Nanobody design against the endoribonuclease YoeB

The nanobody covers a face of the bacterial endoribonuclease YoeB formed mainly by an N-terminal strand and the helices that follow it. This surface mixes nonpolar side chains with many lysines and a few acidic residues. All structures and outcomes here come from computational prediction, and real binding may differ.

Target sequence: MGYKLKFSKYALKDAKRLEECGLDKKAKEILKILKENPYQNPPPYEKLKGNLRGKLSRRINIQHRIIYEVLDEEKIVKIYRMWTHYK

Starting nanobody: QVQLQESGGGLVQAGGSLRLSCAASGYTSSILVMGWYRQAPGKEREFVAAIDSGGDTMYADSVKGRFTISRDNAKNTVYLQMNSLKPEDTAVYYCAAFTLSPSLRFYWGQGTQVTVSS

In silico complex, binder last:
Amino acid sequence: MGYKLKFSKYALKDAKRLEECGLDKKAKEILKILKENPYQNPPPYEKLKGNLRGKLSRRINIQHRIIYEVLDEEKIVKIYRMWTHYK
Amino acid sequence: QVQLQESGGGLVQAGGSLRLSCAASGYTSSILVMGWYRQAPGKEREFVAAIDSGGDTMYADSVKGRFTISRDNAKNTVYLQMNSLKPEDTAVYYCAAFTLSPSLRFYWGQGTQVTVSS
């Protein structure tokens, strides 16, 4: 039993940049974990605070993170962002 | 492993409408999102609209309320209905499919030209 991934329009833009930069393989590994068990540890995840309360974060590398929310009843993982530097 | 074929582009006057189609073939079961991007001369390719496998839609702010993305239940085909077209909508429109497996990547069609004259 797994989760469905749903991407925001901002996460799609981030995904395109990750592909262009050659980080798509690392991002895929994390997204596969999220489909199977978004709470899997290891690898570790962080619970976010403040205006991102209720969202989780996992590192792609030292610069970039996947920010997501788990809707357990629906078995959905909403992917909000996958890139930390925006222009 | 995913092939995308666009159709429906052309020349239209401002205020007019066009409907773009994109048929996906090949390994279509891996597609998470299908949608449309566009590229005007001298600019980067930009997001226009997308629809996911559950039917949820997304739009760029510049097209919201004027463009509608939809999909045909049986045909692995998405459509972009473009109403109230403006000269700034002039671009090559690319169908895109975003997959998780076997690779996290975007597949692109060849593009279809949309030209909106004043």

Residues are numbered sequentially along each chain, not by an antibody scheme. At the start, the binder's CDR2 lies against target K6 through L12, CDR1 touches F7 and L12, and CDR3 spreads over the helices. Each step makes one replacement in the binder and is compared with the parent sequence, the best design so far.

1. Q: What does D52E in CDR2 do?

A: It is predicted to impair binding greatly. Binder D52 forms a salt bridge with target K6, whereas glutamate rests against that lysine and hydrogen-bonds to the F7 backbone. The charge is unchanged, so the extra length probably misplaces the carboxylate. D52 stays.

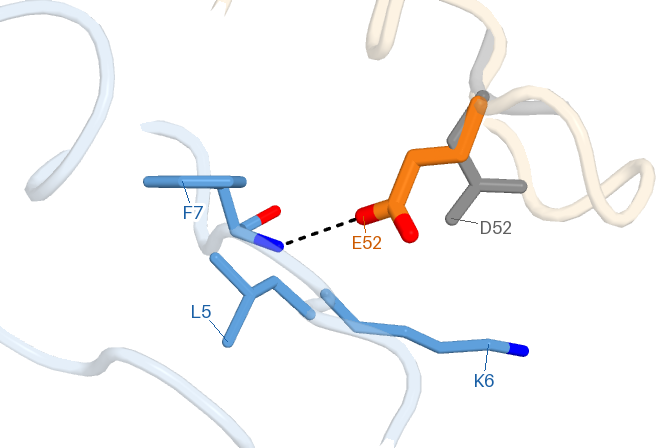
D52E, with the old side chain in gray, the new one in orange, and target L5, K6 and F7 in blue. Throughout, dashed lines are the polar contacts of just the one model drawn; some don't hold up in repeat predictions, and the text doesn't count them.

2. Q: How does L32F in CDR1 fare?

A: Predicted affinity decreases sharply. The leucine sits against target F7, but with phenylalanine the complex cannot be modelled reliably. The ring may be too bulky, though there are no contacts to confirm this. L32 stays.

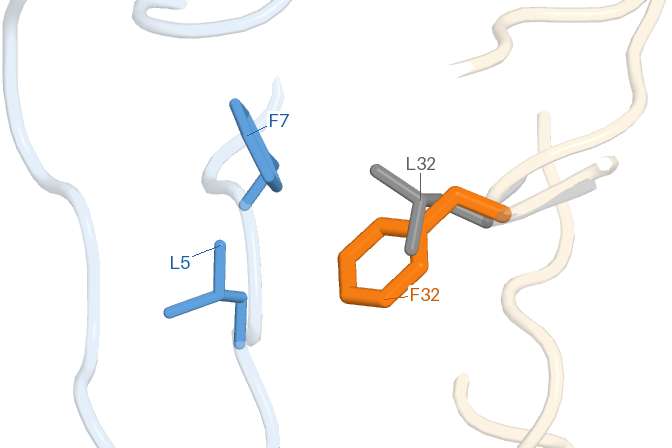
L32F beside target L5 and F7.

3. Q: What follows from V33I in CDR1?

A: Predicted binding is essentially unchanged. Isoleucine keeps valine's contact with target L12 and also reaches F7. Elsewhere, binder Y37 gains target K16 while binder F47 loses K9, among other shifts that may cancel out. V33 is retained.

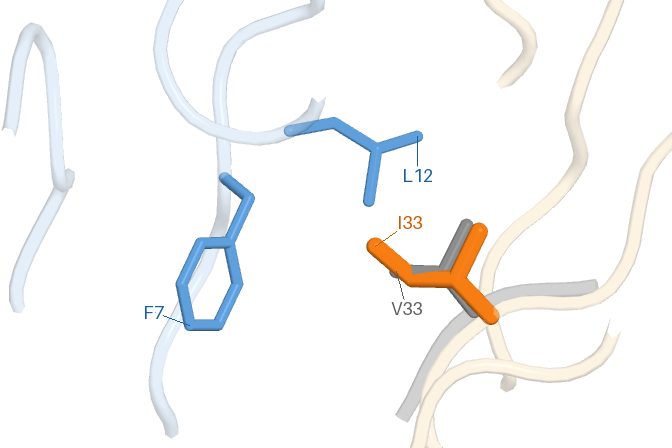
V33I with target F7 and L12.

4. Q: What is the effect of L104D in CDR3?

A: The variant is predicted to bind far worse. Leucine lies against target D24, A27, K28 and L31, and aspartate yields no dependable binding arrangement. A likely cause is the loss of nonpolar packing, together with a negative charge near D24. The replacement is dropped.

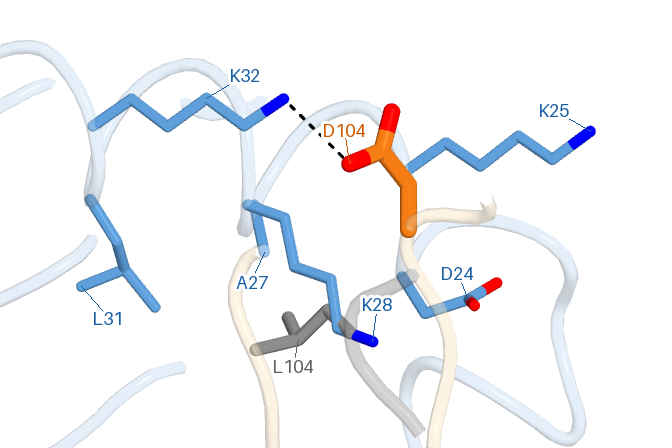
L104D among target D24, K25, A27, K28, L31 and K32.

5. Q: How does R105K in CDR3 compare with the parent sequence?

A: Predicted affinity holds about steady. Arginine only grazes target E19, while lysine forms a salt bridge with it. However, binder L100 loses target K35 and binder L104 loses L31, which may offset the new pairing. R105 remains.

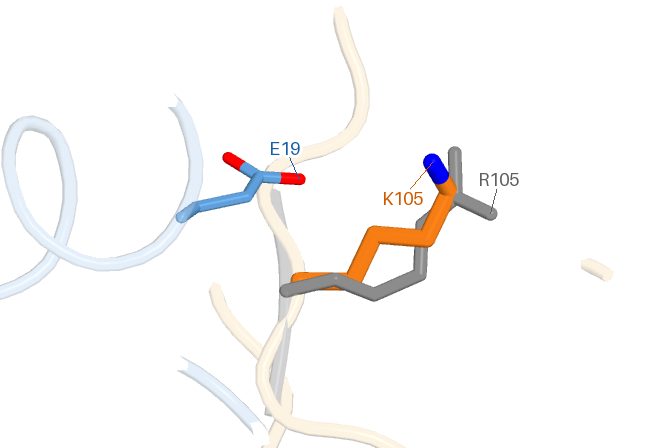
R105K next to target E19.

6. Q: What happens with L104H?

A: It is predicted to impair binding severely. Leucine's packing on the target helix from D24 to L31 gives way to a complex too uncertain to interpret. Histidine is mostly uncharged, which suggests that polarity or shape can disturb this site even without a negative charge. L104 stays.

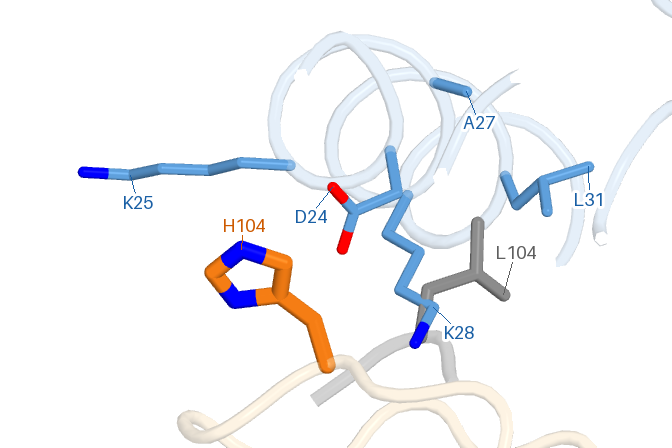
L104H among target D24, K25, A27, K28 and L31.

7. Q: What does M58Y in CDR2 do?

A: Predicted affinity decreases steeply. Methionine lies across target S8, K9 and L12, while the tyrosine variant has no trustworthy placement. A flexible side chain may follow this surface in a way that a rigid ring cannot. M58 is kept.

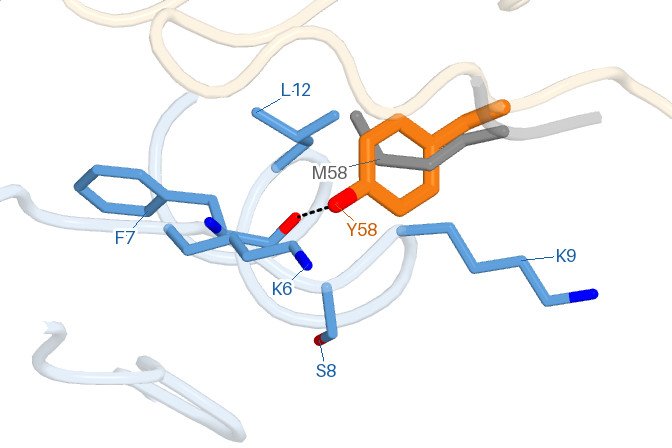
M58Y with target K6, F7, S8, K9 and L12.

8. Q: How does G54D in CDR2 fare?

A: It is predicted to improve binding. Glycine makes no consistent contact, whereas aspartate forms salt bridges with K4 and K6 on the target strand. These apparently outweigh the packing lost between binder D56 and target K6, and between binder M58 and target S8. G54D enters the parent sequence.

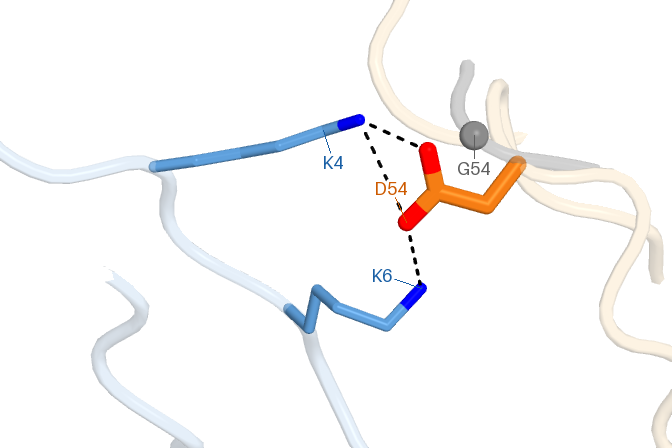
G54D beside target K4 and K6.

9. Q: What follows from L32D?

A: This design is predicted to bind much worse. Aspartate gives up leucine's contact with target F7 and finds no lasting partner, and binder L100 loses target K28 and L31. A carboxylate probably suits the aromatic F7 poorly, however basic the wider surface is. L32 remains.

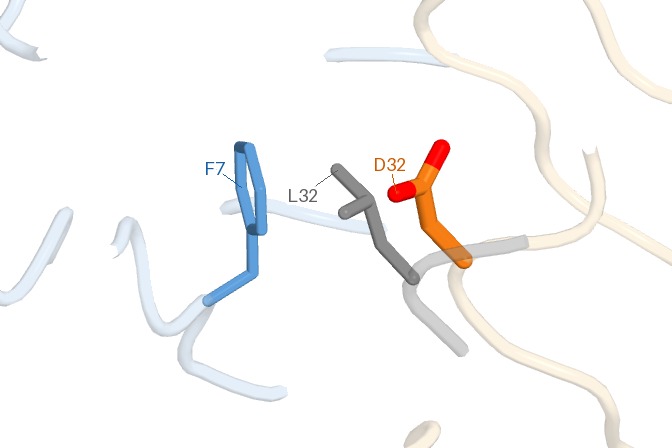
L32D near target F7.

10. Q: What is the effect of D52F?

A: Predicted affinity decreases. The ring lies against target K6 and F7, but the salt bridge to K6 disappears, as does the backbone hydrogen bond from binder Y59 to target K9. Both replacements at position 52 lose the bridge, suggesting that packing cannot stand in for it. D52 is kept.

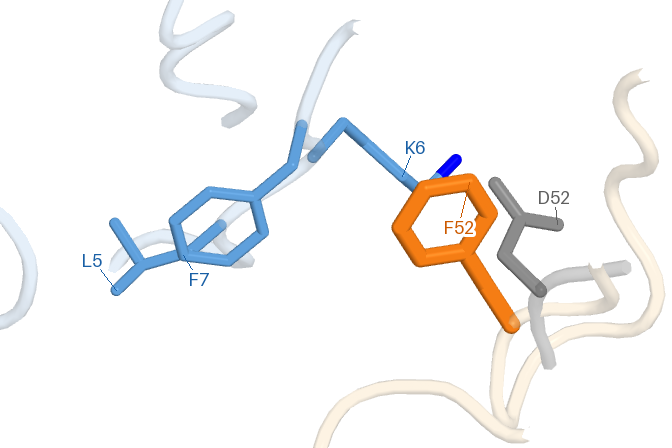
D52F with target L5, K6 and F7.

11. Q: What happens with F98L in CDR3?

A: The variant is predicted to bind better. Leucine keeps phenylalanine's contacts with target F7 and A15 but lets go of L12. Meanwhile, binder S103 gains packing and a hydrogen bond with target D24, and binder M58 regains S8. The smaller side chain may let CDR3 settle more closely. F98L joins G54D in the parent sequence.

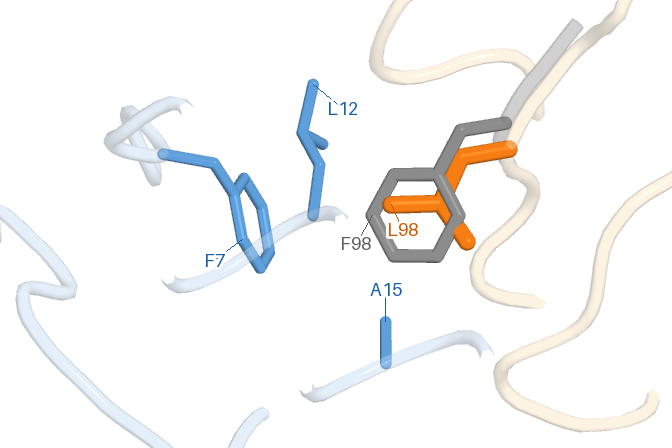
F98L beside target F7, L12 and A15.

12. Q: What does L100F in CDR3 do?

A: It leaves predicted binding about the same. Phenylalanine retains leucine's contacts with target K28, L31 and K35 and adds L5 and K32, while binder L104 loses A15. There seems to be room for a ring, but no clear benefit. L100 stays.

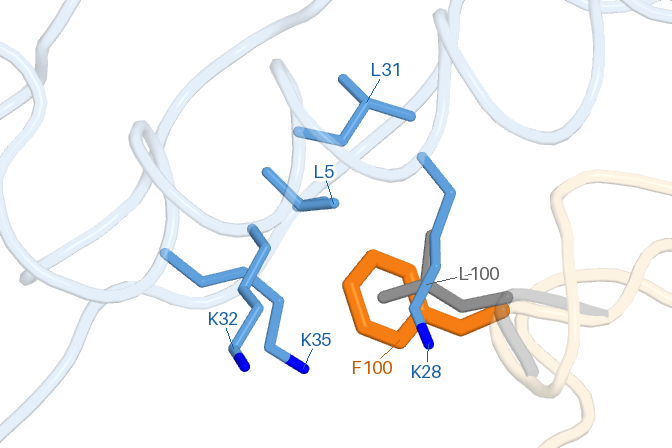
L100F among target L5, K28, L31, K32 and K35.

13. Q: How does L104Y fare?

A: It is predicted to impair binding. In the current parent sequence, leucine touches target A15, A27, L31 and M82, and its backbone hydrogen-bonds to that of D24. Tyrosine hydrogen-bonds to the A15 backbone and reaches E19 and K28, but loses M82 and the D24 bond. Binder S103 also loses its hydrogen bond to D24. Accommodating the hydroxyl may displace the loop, and the replacement is dropped.

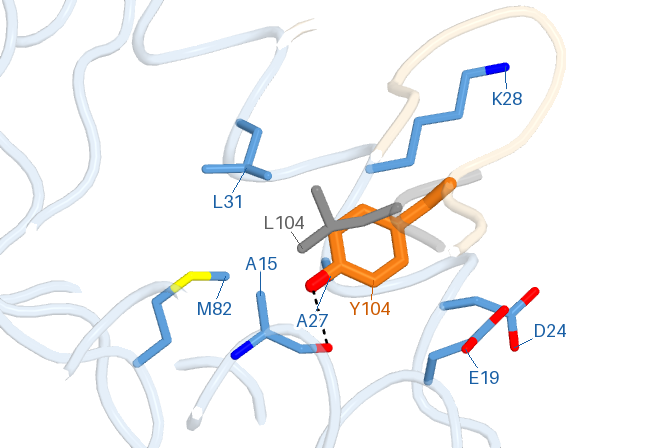
L104Y with target A15, E19, D24, A27, K28, L31 and M82.

14. Q: What follows from S101N in CDR3?

A: Predicted affinity hardly moves. Serine just brushes target K28, and the longer asparagine hydrogen-bonds to it. Such a bond may gain little over the lysine's interactions with water. S101 is retained.

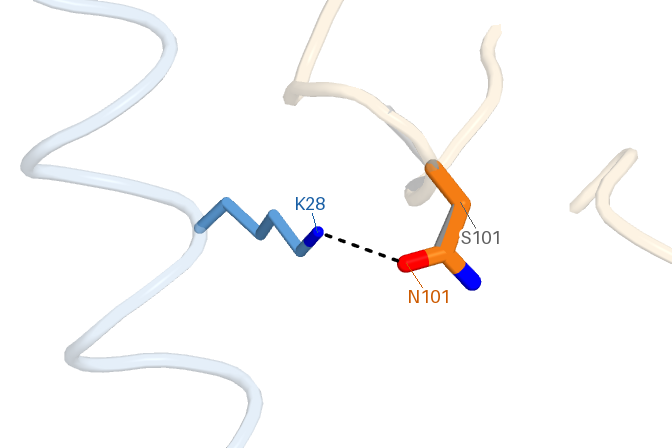
S101N next to target K28.

15. Q: What is the effect of L104F?

A: The variant is predicted to bind about as well as the parent sequence. The ring keeps leucine's nonpolar partners and adds packing on target F7, D24 and K28, but the hydrogen bonds from binder positions 103 and 104 to D24 are lost. Bulk alone thus seems tolerable, pointing to the hydroxyl as tyrosine's drawback. L104 stays.

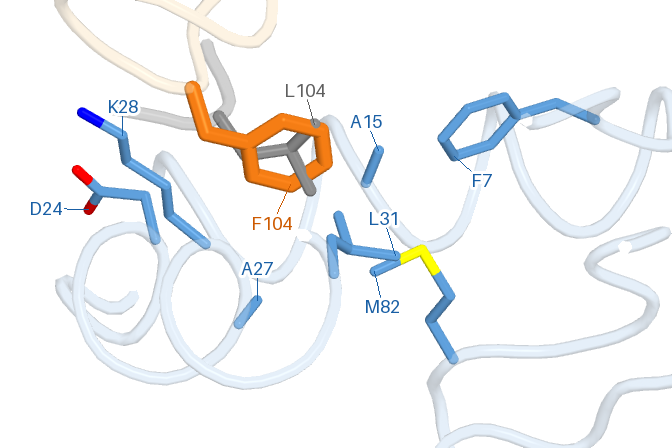
L104F among target F7, A15, D24, A27, K28, L31 and M82.

16. Q: What happens with F106Y in CDR3?

A: Predicted binding is much the same. Either ring rests on target A15 and K16, with a backbone hydrogen bond to E19. Tyrosine adds a hydrogen bond to the target's L12 backbone, which may only repay the cost of taking its hydroxyl out of water. F106 remains.

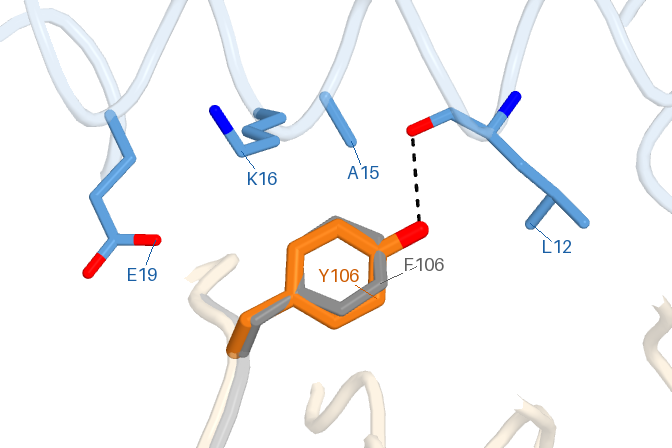
F106Y beside target L12, A15, K16 and E19.

The best design carries G54D and F98L. It is predicted to bind better than the starting nanobody, and its interface is modelled with confidence.

Final sequence: QVQLQESGGGLVQAGGSLRLSCAASGYTSSILVMGWYRQAPGKEREFVAAIDSDGDTMYADSVKGRFTISRDNAKNTVYLQMNSLKPEDTAVYYCAALTLSPSLRFYWGQGTQVTVSS

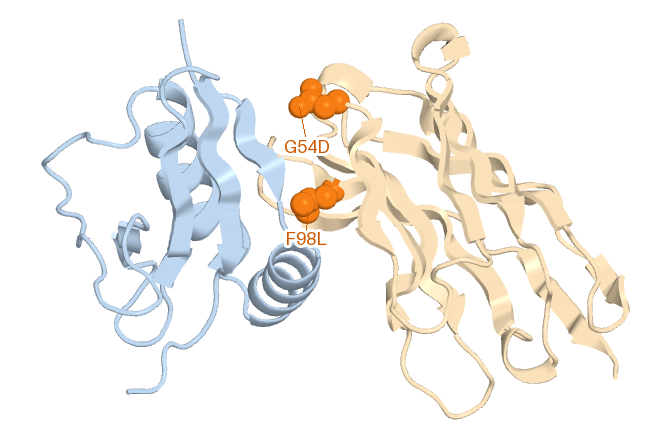
The final complex, with the target in pale blue, the binder in pale orange, and the G54D and F98L side chains as orange spheres.

Against this face of YoeB, the predictions favor a binder with an acidic edge and a nonpolar center. Aspartates at binder positions 52, 54 and 56 meet target K6, with D54 also reaching K4, and binder D61 pairs with K9. Leucines at binder positions 32, 98, 100 and 104 cover the patch around target F7, A15, A27 and L31. Beside them, the binder's flexible M58 spans target S8, K9 and L12, and an aromatic ring at 106 covers A15 and K16.

The predictions disfavor glutamate or phenylalanine at binder position 52, a ring or an acid at 32, tyrosine at 58, and polar groups at 104. Phenylalanine at 100 or 104 and conservative replacements at 33, 101, 105 and 106 are tolerated, but their added contacts bring no clear increase in predicted affinity.